The starting design was an 81-residue minibinder that lay with its third and fourth helices against a largely loop-built surface of a methylamine utilization protein from Alphaproteobacteria.

Target sequence: MCIAIVSGLIAGSAWAAGPYAISQKNREFQPGQIAINRGEALRFVNDDGELLHHAYLASPTFQFDSGDQKPGSSFTVAFPTSGTFTVRCAIHPKMKLLVKVN

Starting binder sequence: DKEKFEEIMEEILRSFESGDVRPKRLKEMIRELIKLTEKSDPLTAFILRNQLKIVEKYKNFDPKVIKFLGKQLKSFYEDYL

Co-folded model of the target and the binder:
């Protein structure tokens, strides 16, 4: 029985690698910057036990707003446009994540 | 006016420390902070509007709500400074 055929199919599924996790904890996005390819997604996870967070992006070419993120919740968003974006928290003014999209 | 903003924020945090937090009074103080910042610091005003929406979700301020809101507003102010 040849199993090599299954390996070839998996190699063609780059978008099946899943979203990249961004932890929201200690008034930070962790990591604080990330590089991804166009069409890839980030999953924002609120890892603070008692605080709300609120990830948003207000740029001319691409926008999103997670709303209030309860402790332990996650929010996933795909980045369809190349560029450099600053994701912020609508609760903590200095909290930001730099996203470079190739 | 930065001095007025900090005076109001410190009054808010003192009310949470004492446990004497009235929903109408808290909302009025947050609205004043928004007014103080909307022209000079629109990012802070935007964030304060979201804080106001969070507060507006709670009609009654039981001890769990007071603890939560106090932590939430304190973490905002610590990041603001």

All structures and binding changes described here were computed, not measured. The binder's Phe46, Ile47, Ile54, Phe68 and Phe76 covered a hydrophobic patch formed by target Leu52, Tyr56, Ala90, Ile91 and Pro93. Binder Gln72 hydrogen-bonded to the target backbone, while binder Lys57, Lys71 and Glu78 formed salt bridges with target Asp68, Glu50 and Arg27, respectively.

The first candidate, Ile47Ala, made the binder far stickier toward the target in the prediction. On helix 3, isoleucine had rested against target Ala90, Ile91 and Pro93, and alanine kept the latter two. Elsewhere, binder Tyr80 gained a backbone hydrogen bond to target Lys94, while binder Asp79 left target Arg27 and Pro93. The smaller side chain may have let the helices settle more comfortably. This design became the current lead.

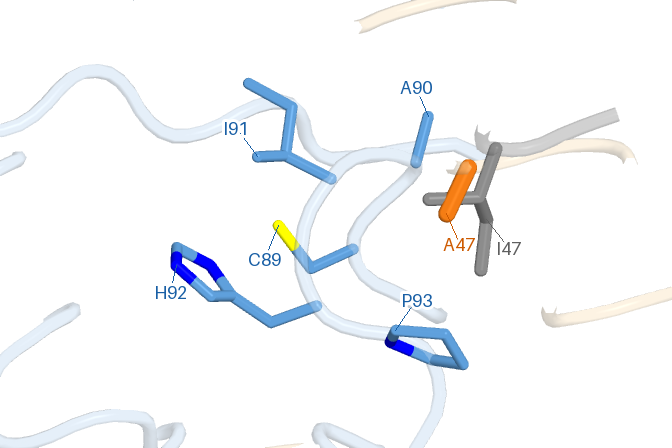
Ile47Ala beside target Ala90, Ile91 and Pro93, with the old side chain gray, the new one orange and target residues blue. In every panel, a dashed line is a polar contact in that particular model; only those that persist from model to model count as bonds in the text.

The Lys57Arg variant was expected to bind worse than the current lead. Either side chain bridged from helix 3 to target Asp68, but with arginine, binder Asp79 traded target His92 for Arg27, and hydrogen bonds to target Lys94 disappeared. Conserving the charge apparently did not conserve the fit, and lysine stayed.

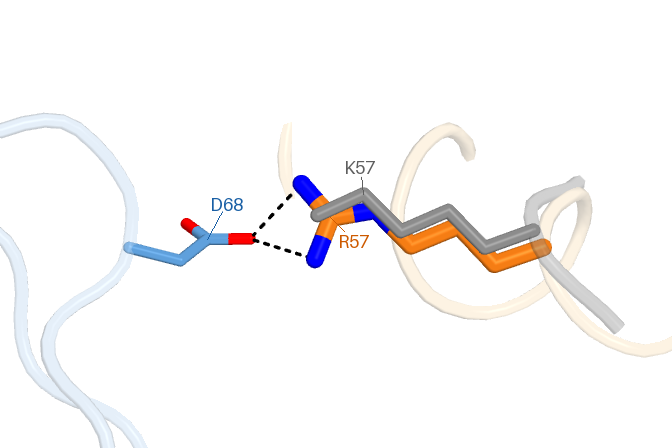
Lys57Arg beside target Asp68.

With Leu43Asp, predicted binding fell sharply. The helix 3 leucine had lain against target Arg88, and aspartate formed a salt bridge with it instead. Arginine offers a greasy stem as well as a charge, and the new ion pair may not have repaid the lost packing and the cost of stripping water from a carboxylate. Leucine was retained.

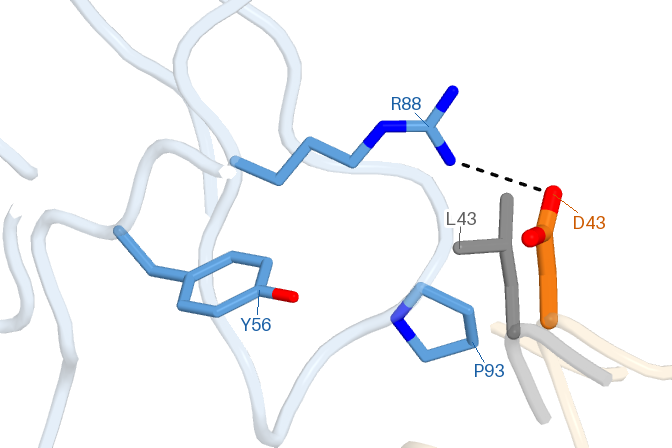
Leu43Asp with target Tyr56, Arg88 and Pro93.

According to the prediction, Gln72Trp bound far worse than the current lead. Glutamine on helix 4 had both touched target Leu52 and hydrogen-bonded to its backbone. The variant could not be placed reliably, so its contacts were unknown, but a bulky indole would plausibly struggle to replace that slender amide. It was discarded.

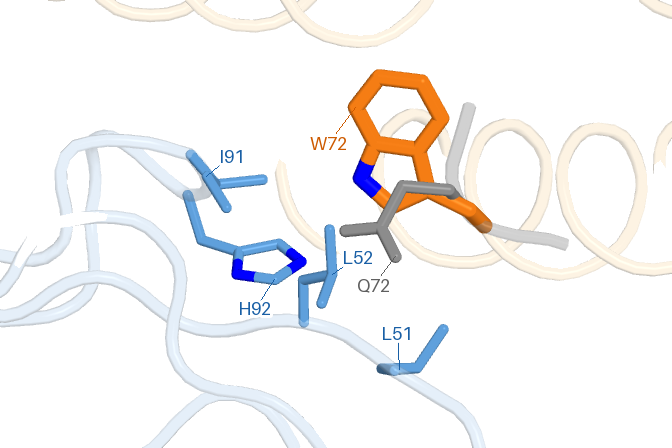
Gln72Trp, laid onto the earlier design's pose, with target Leu51, Leu52, Ile91 and His92.

For Lys57Arg + Gln72Val, modelled binding was far weaker than that of the current lead. No dependable arrangement emerged to show whether the salt bridge to target Asp68 survived. Valine's side chain cannot hydrogen-bond to target Leu52, but arginine had already been unfavorable alone, so either substitution could have contributed. Neither was kept.

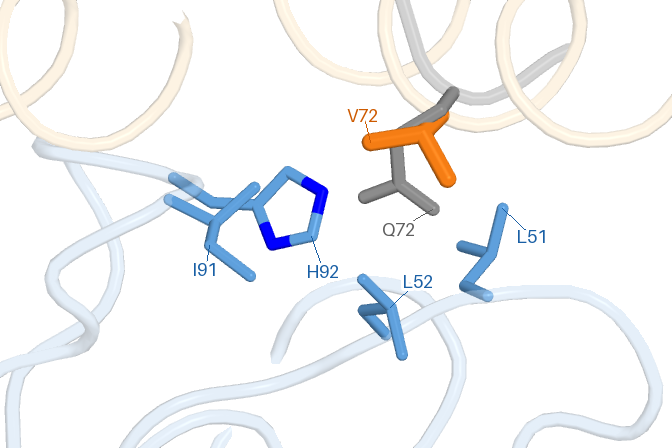
Gln72Val with target Leu51, Leu52, Ile91 and His92.

Next came Phe68Glu + Gln72Ile, and the predicted outcome was a large loss of affinity. Both original helix 4 residues had contacted target Leu52, whereas the variant's position was uncertain. The pair put a charge where there had been hydrophobic packing and a hydrocarbon where there had been a hydrogen bond, possibly mismatching both sites. The current lead stood.

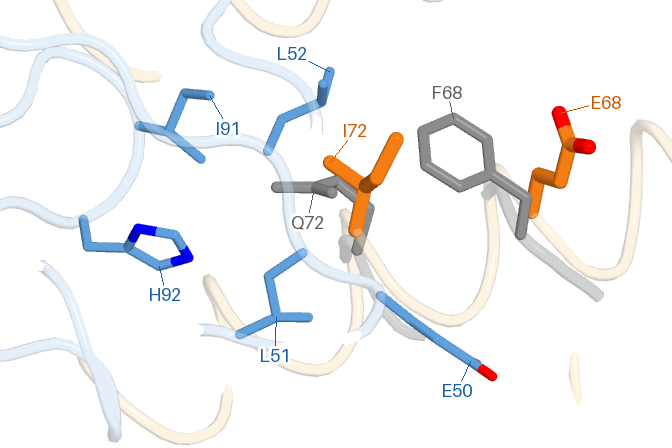
Phe68Glu + Gln72Ile near target Glu50, Leu51 and Leu52.

Ala47Ser + Lys59Glu left the binder much less sticky in the model. Serine still met target Ile91 and Pro93, and binder position 59, in a loop, had no consistent target contact before or after. Binder Asp79 shifted from target Lys94 to Arg27. A hydroxyl may have suited the nonpolar site poorly, although the charge reversal could also have mattered. Both were dropped.

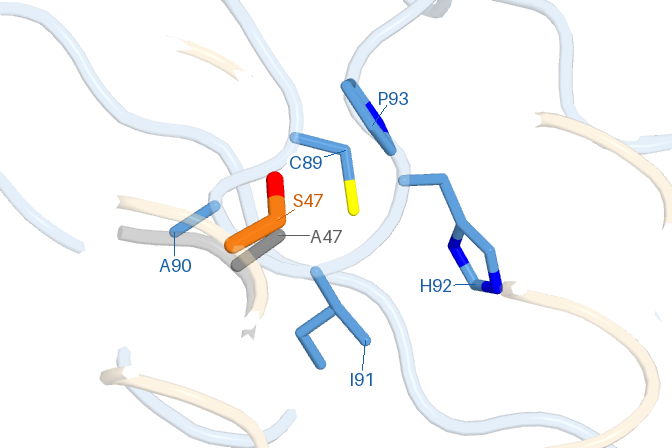
Ala47Ser against the target segment from Cys89 to Pro93.

The Leu43Phe + Phe76Val variant was predicted to bind worse than the current lead. The new phenylalanine maintained contact with target Arg88, but valine on helix 4 lost the old ring's hold on target Pro93 and only grazed Ile91 and His92. Its shorter reach was a plausible cause, though not tested alone, and the pair was set aside.

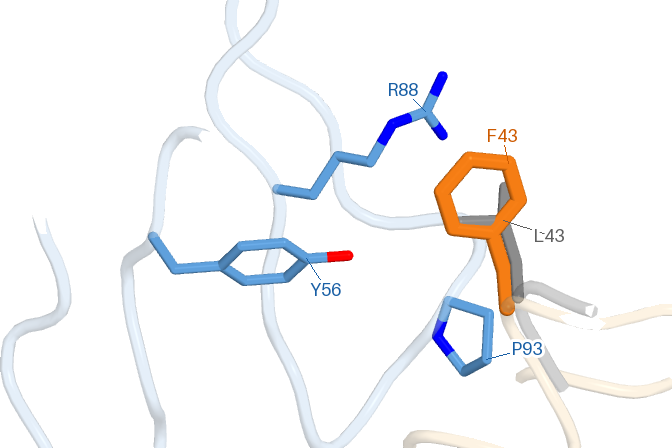
Leu43Phe with target Tyr56, Arg88 and Pro93.

When Ala47Val + Lys71Val was introduced, computed binding dropped steeply. Binder Val47 touched target Ala90, as the original isoleucine had, perhaps restoring unwelcome bulk. On helix 4, Val71 stayed against target Glu50 without lysine's salt bridge. The two effects could not be separated here, and the current lead was unchanged.

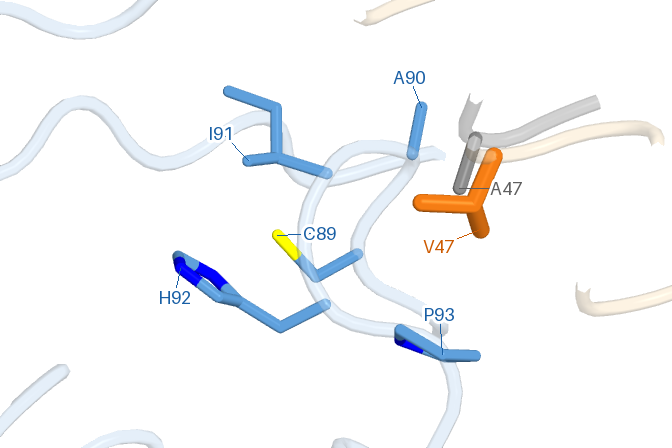
Ala47Val beside target Ala90, Ile91 and Pro93.

The prediction had Ile54Val + Ser75Thr binding far worse than the current lead. The shortened helix 3 side chain kept target Leu52 but lost Ile91. On helix 4, threonine pressed against target Arg27 and Leu51 and lacked serine's hydrogen bond to target His92. Each substitution differed by only a methyl group, suggesting a close fit at one or both sites. Neither was adopted.

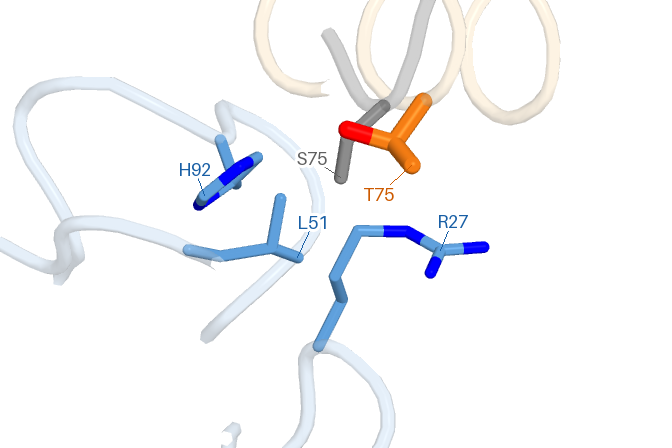
Ser75Thr among target Arg27, Leu51 and His92.

For Phe46His + Gln51His, modelled binding was stronger than that of the current lead. On helix 3, His46 preserved phenylalanine's contacts with target Tyr56 and Ala90, while His51 settled onto target Ile91, which glutamine had only brushed. Binder Gln72 also gained a hydrogen bond to the backbone of target Glu50. Histidine's flat, polar ring may have suited these sites, though neither substitution could be credited alone. Both entered the current lead.

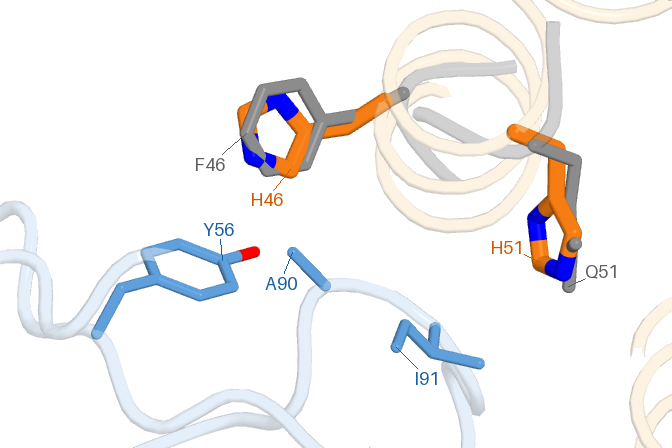
Phe46His + Gln51His with target Tyr56, Ala90 and Ile91.

Next came Lys71Val + Leu81Gln, and the predicted outcome was a gain of affinity. Valine again touched target Glu50 without the salt bridge, and the binder's terminal residue only skimmed target Lys94 in either form. Binder Gln72 regained packing against target Leu52, but the contacts did not clearly explain the gain. The bridge seemed dispensable, pointing to Ala47Val as the likelier liability in the earlier pair. Both substitutions were carried forward.

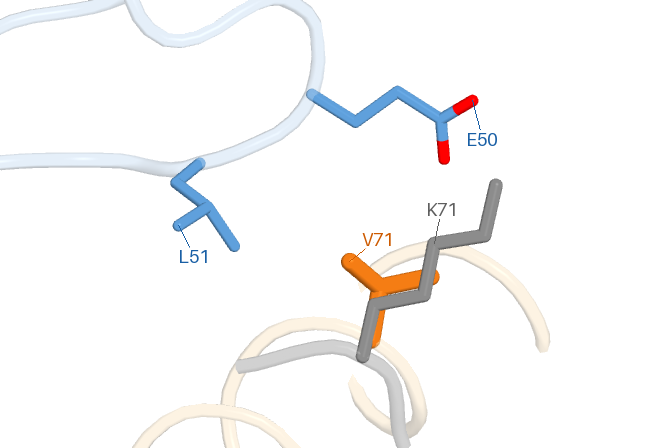
Lys71Val beside target Glu50 and Leu51.

Ile54Lys rendered the binder far less sticky in the prediction. Isoleucine had leaned on target Leu52 and Asp68. Lysine kept the first contact and formed a salt bridge at the second, but binder Lys57 lost its own bridge to that aspartate, and binder His51 left target Ile91. The new charge seemed merely to displace an existing partner while disturbing the packing, so isoleucine stayed.

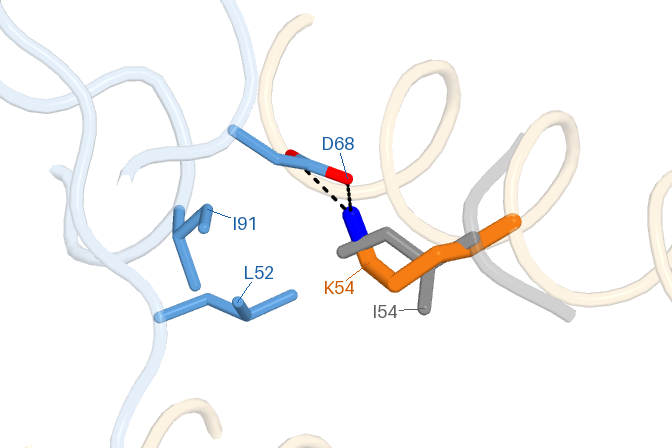
Ile54Lys with target Leu52, Asp68 and Ile91.

The Phe76Gln + Asp79Ile variant was expected to bind much worse than the current lead. Glutamine made only glancing contact where phenylalanine had covered target Pro93. Further along helix 4, isoleucine added contacts with target Arg27 and Pro93 but lost aspartate's hydrogen bond to the backbone of target Lys94. The added packing apparently could not offset these losses, and the pair was dropped.

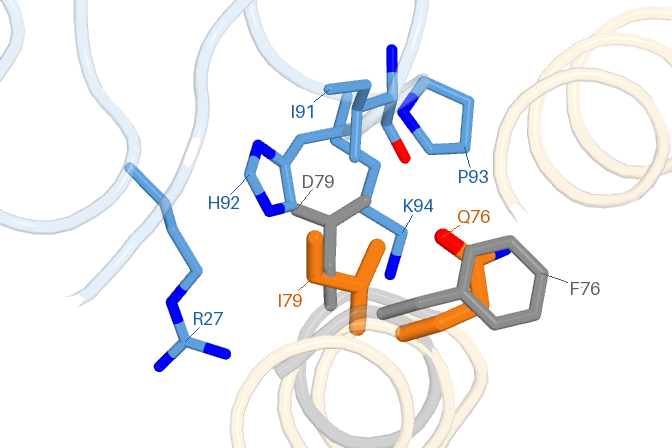
Phe76Gln + Asp79Ile near target Arg27, His92, Pro93 and Lys94.

With Phe68His + Gln72Ala, computed binding fell a long way. The original residues had gripped target Leu52, with glutamine bonding to the backbone there and at target Glu50. The variant had no trustworthy placement and was not kept. Every candidate lacking Gln72 had behaved this way, suggesting that its amide anchored the binder, although the loss of Phe68 may have contributed here.

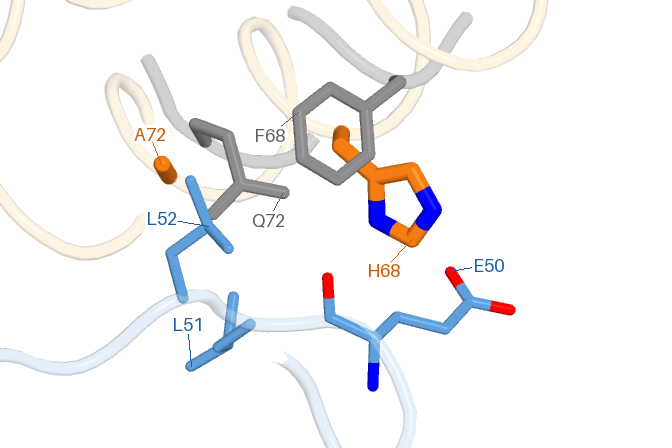
Phe68His + Gln72Ala with target Glu50, Leu51 and Leu52.

According to the prediction, Asn50His + Val71Ile bound worse than the current lead. The helix 3 asparagine had hydrogen-bonded to the backbone of target Ala90, whereas histidine bonded to target His54 and Asp68, and binder Ile54 lost contact with that aspartate. Binder Ile71 met target Glu50 as valine had. The original backbone bond may have been worth more than its replacements, though the substitutions were not tested separately. Neither was retained.

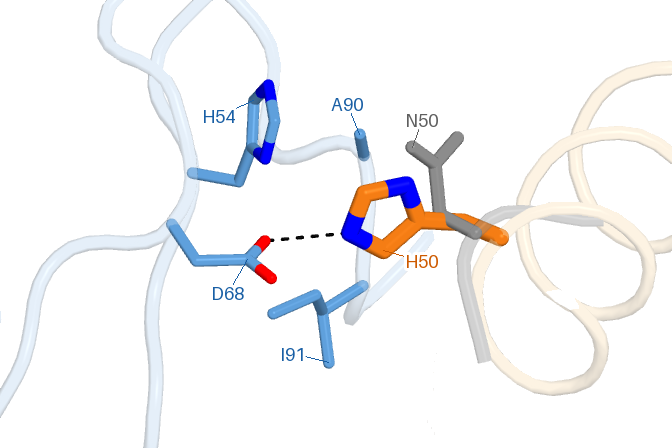
Asn50His among target His54, Asp68, Ala90 and Ile91.

The best design overall therefore carried Phe46His + Ile47Ala + Gln51His + Lys71Val + Leu81Gln. Its interface was modelled with confidence, and it was predicted to bind far better than the starting design.

Final binder sequence: DKEKFEEIMEEILRSFESGDVRPKRLKEMIRELIKLTEKSDPLTAHALRNHLKIVEKYKNFDPKVIKFLGVQLKSFYEDYQ

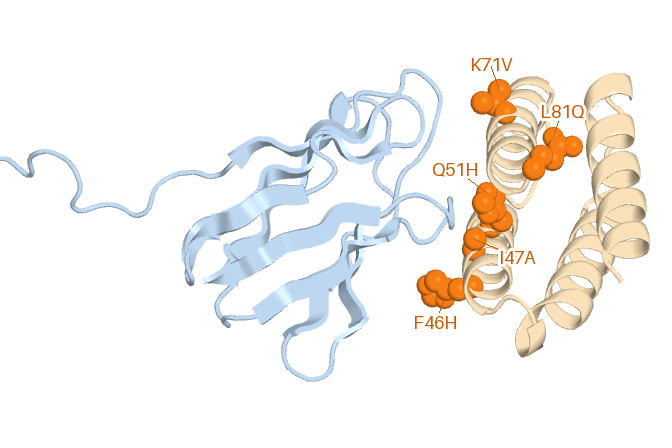
The whole final complex, with the target pale blue, the binder pale orange and side chains that differ from the start as orange spheres.

The predictions favored a binder that fitted closely around target Leu52 and the target loop from Ala90 to Lys94. On binder helix 3, this meant a tiny nonpolar residue at 47, aliphatic side chains at 43 and 54, and lysine at 57 facing target Asp68. Paired substitutions also supported histidines at 46 and 51 and asparagine at 50. On helix 4, the clearest preference was for Gln72, bonded to the target backbone. Evidence from pairs further favored phenylalanines at 68 and 76, serine at 75 and aspartate at 79, while valine sufficed at 71. The predictions disfavored added bulk at binder position 47, new charges at 43 or 54, and any tested replacement of Gln72, and they gave no reward for a salt bridge gained at the expense of existing packing.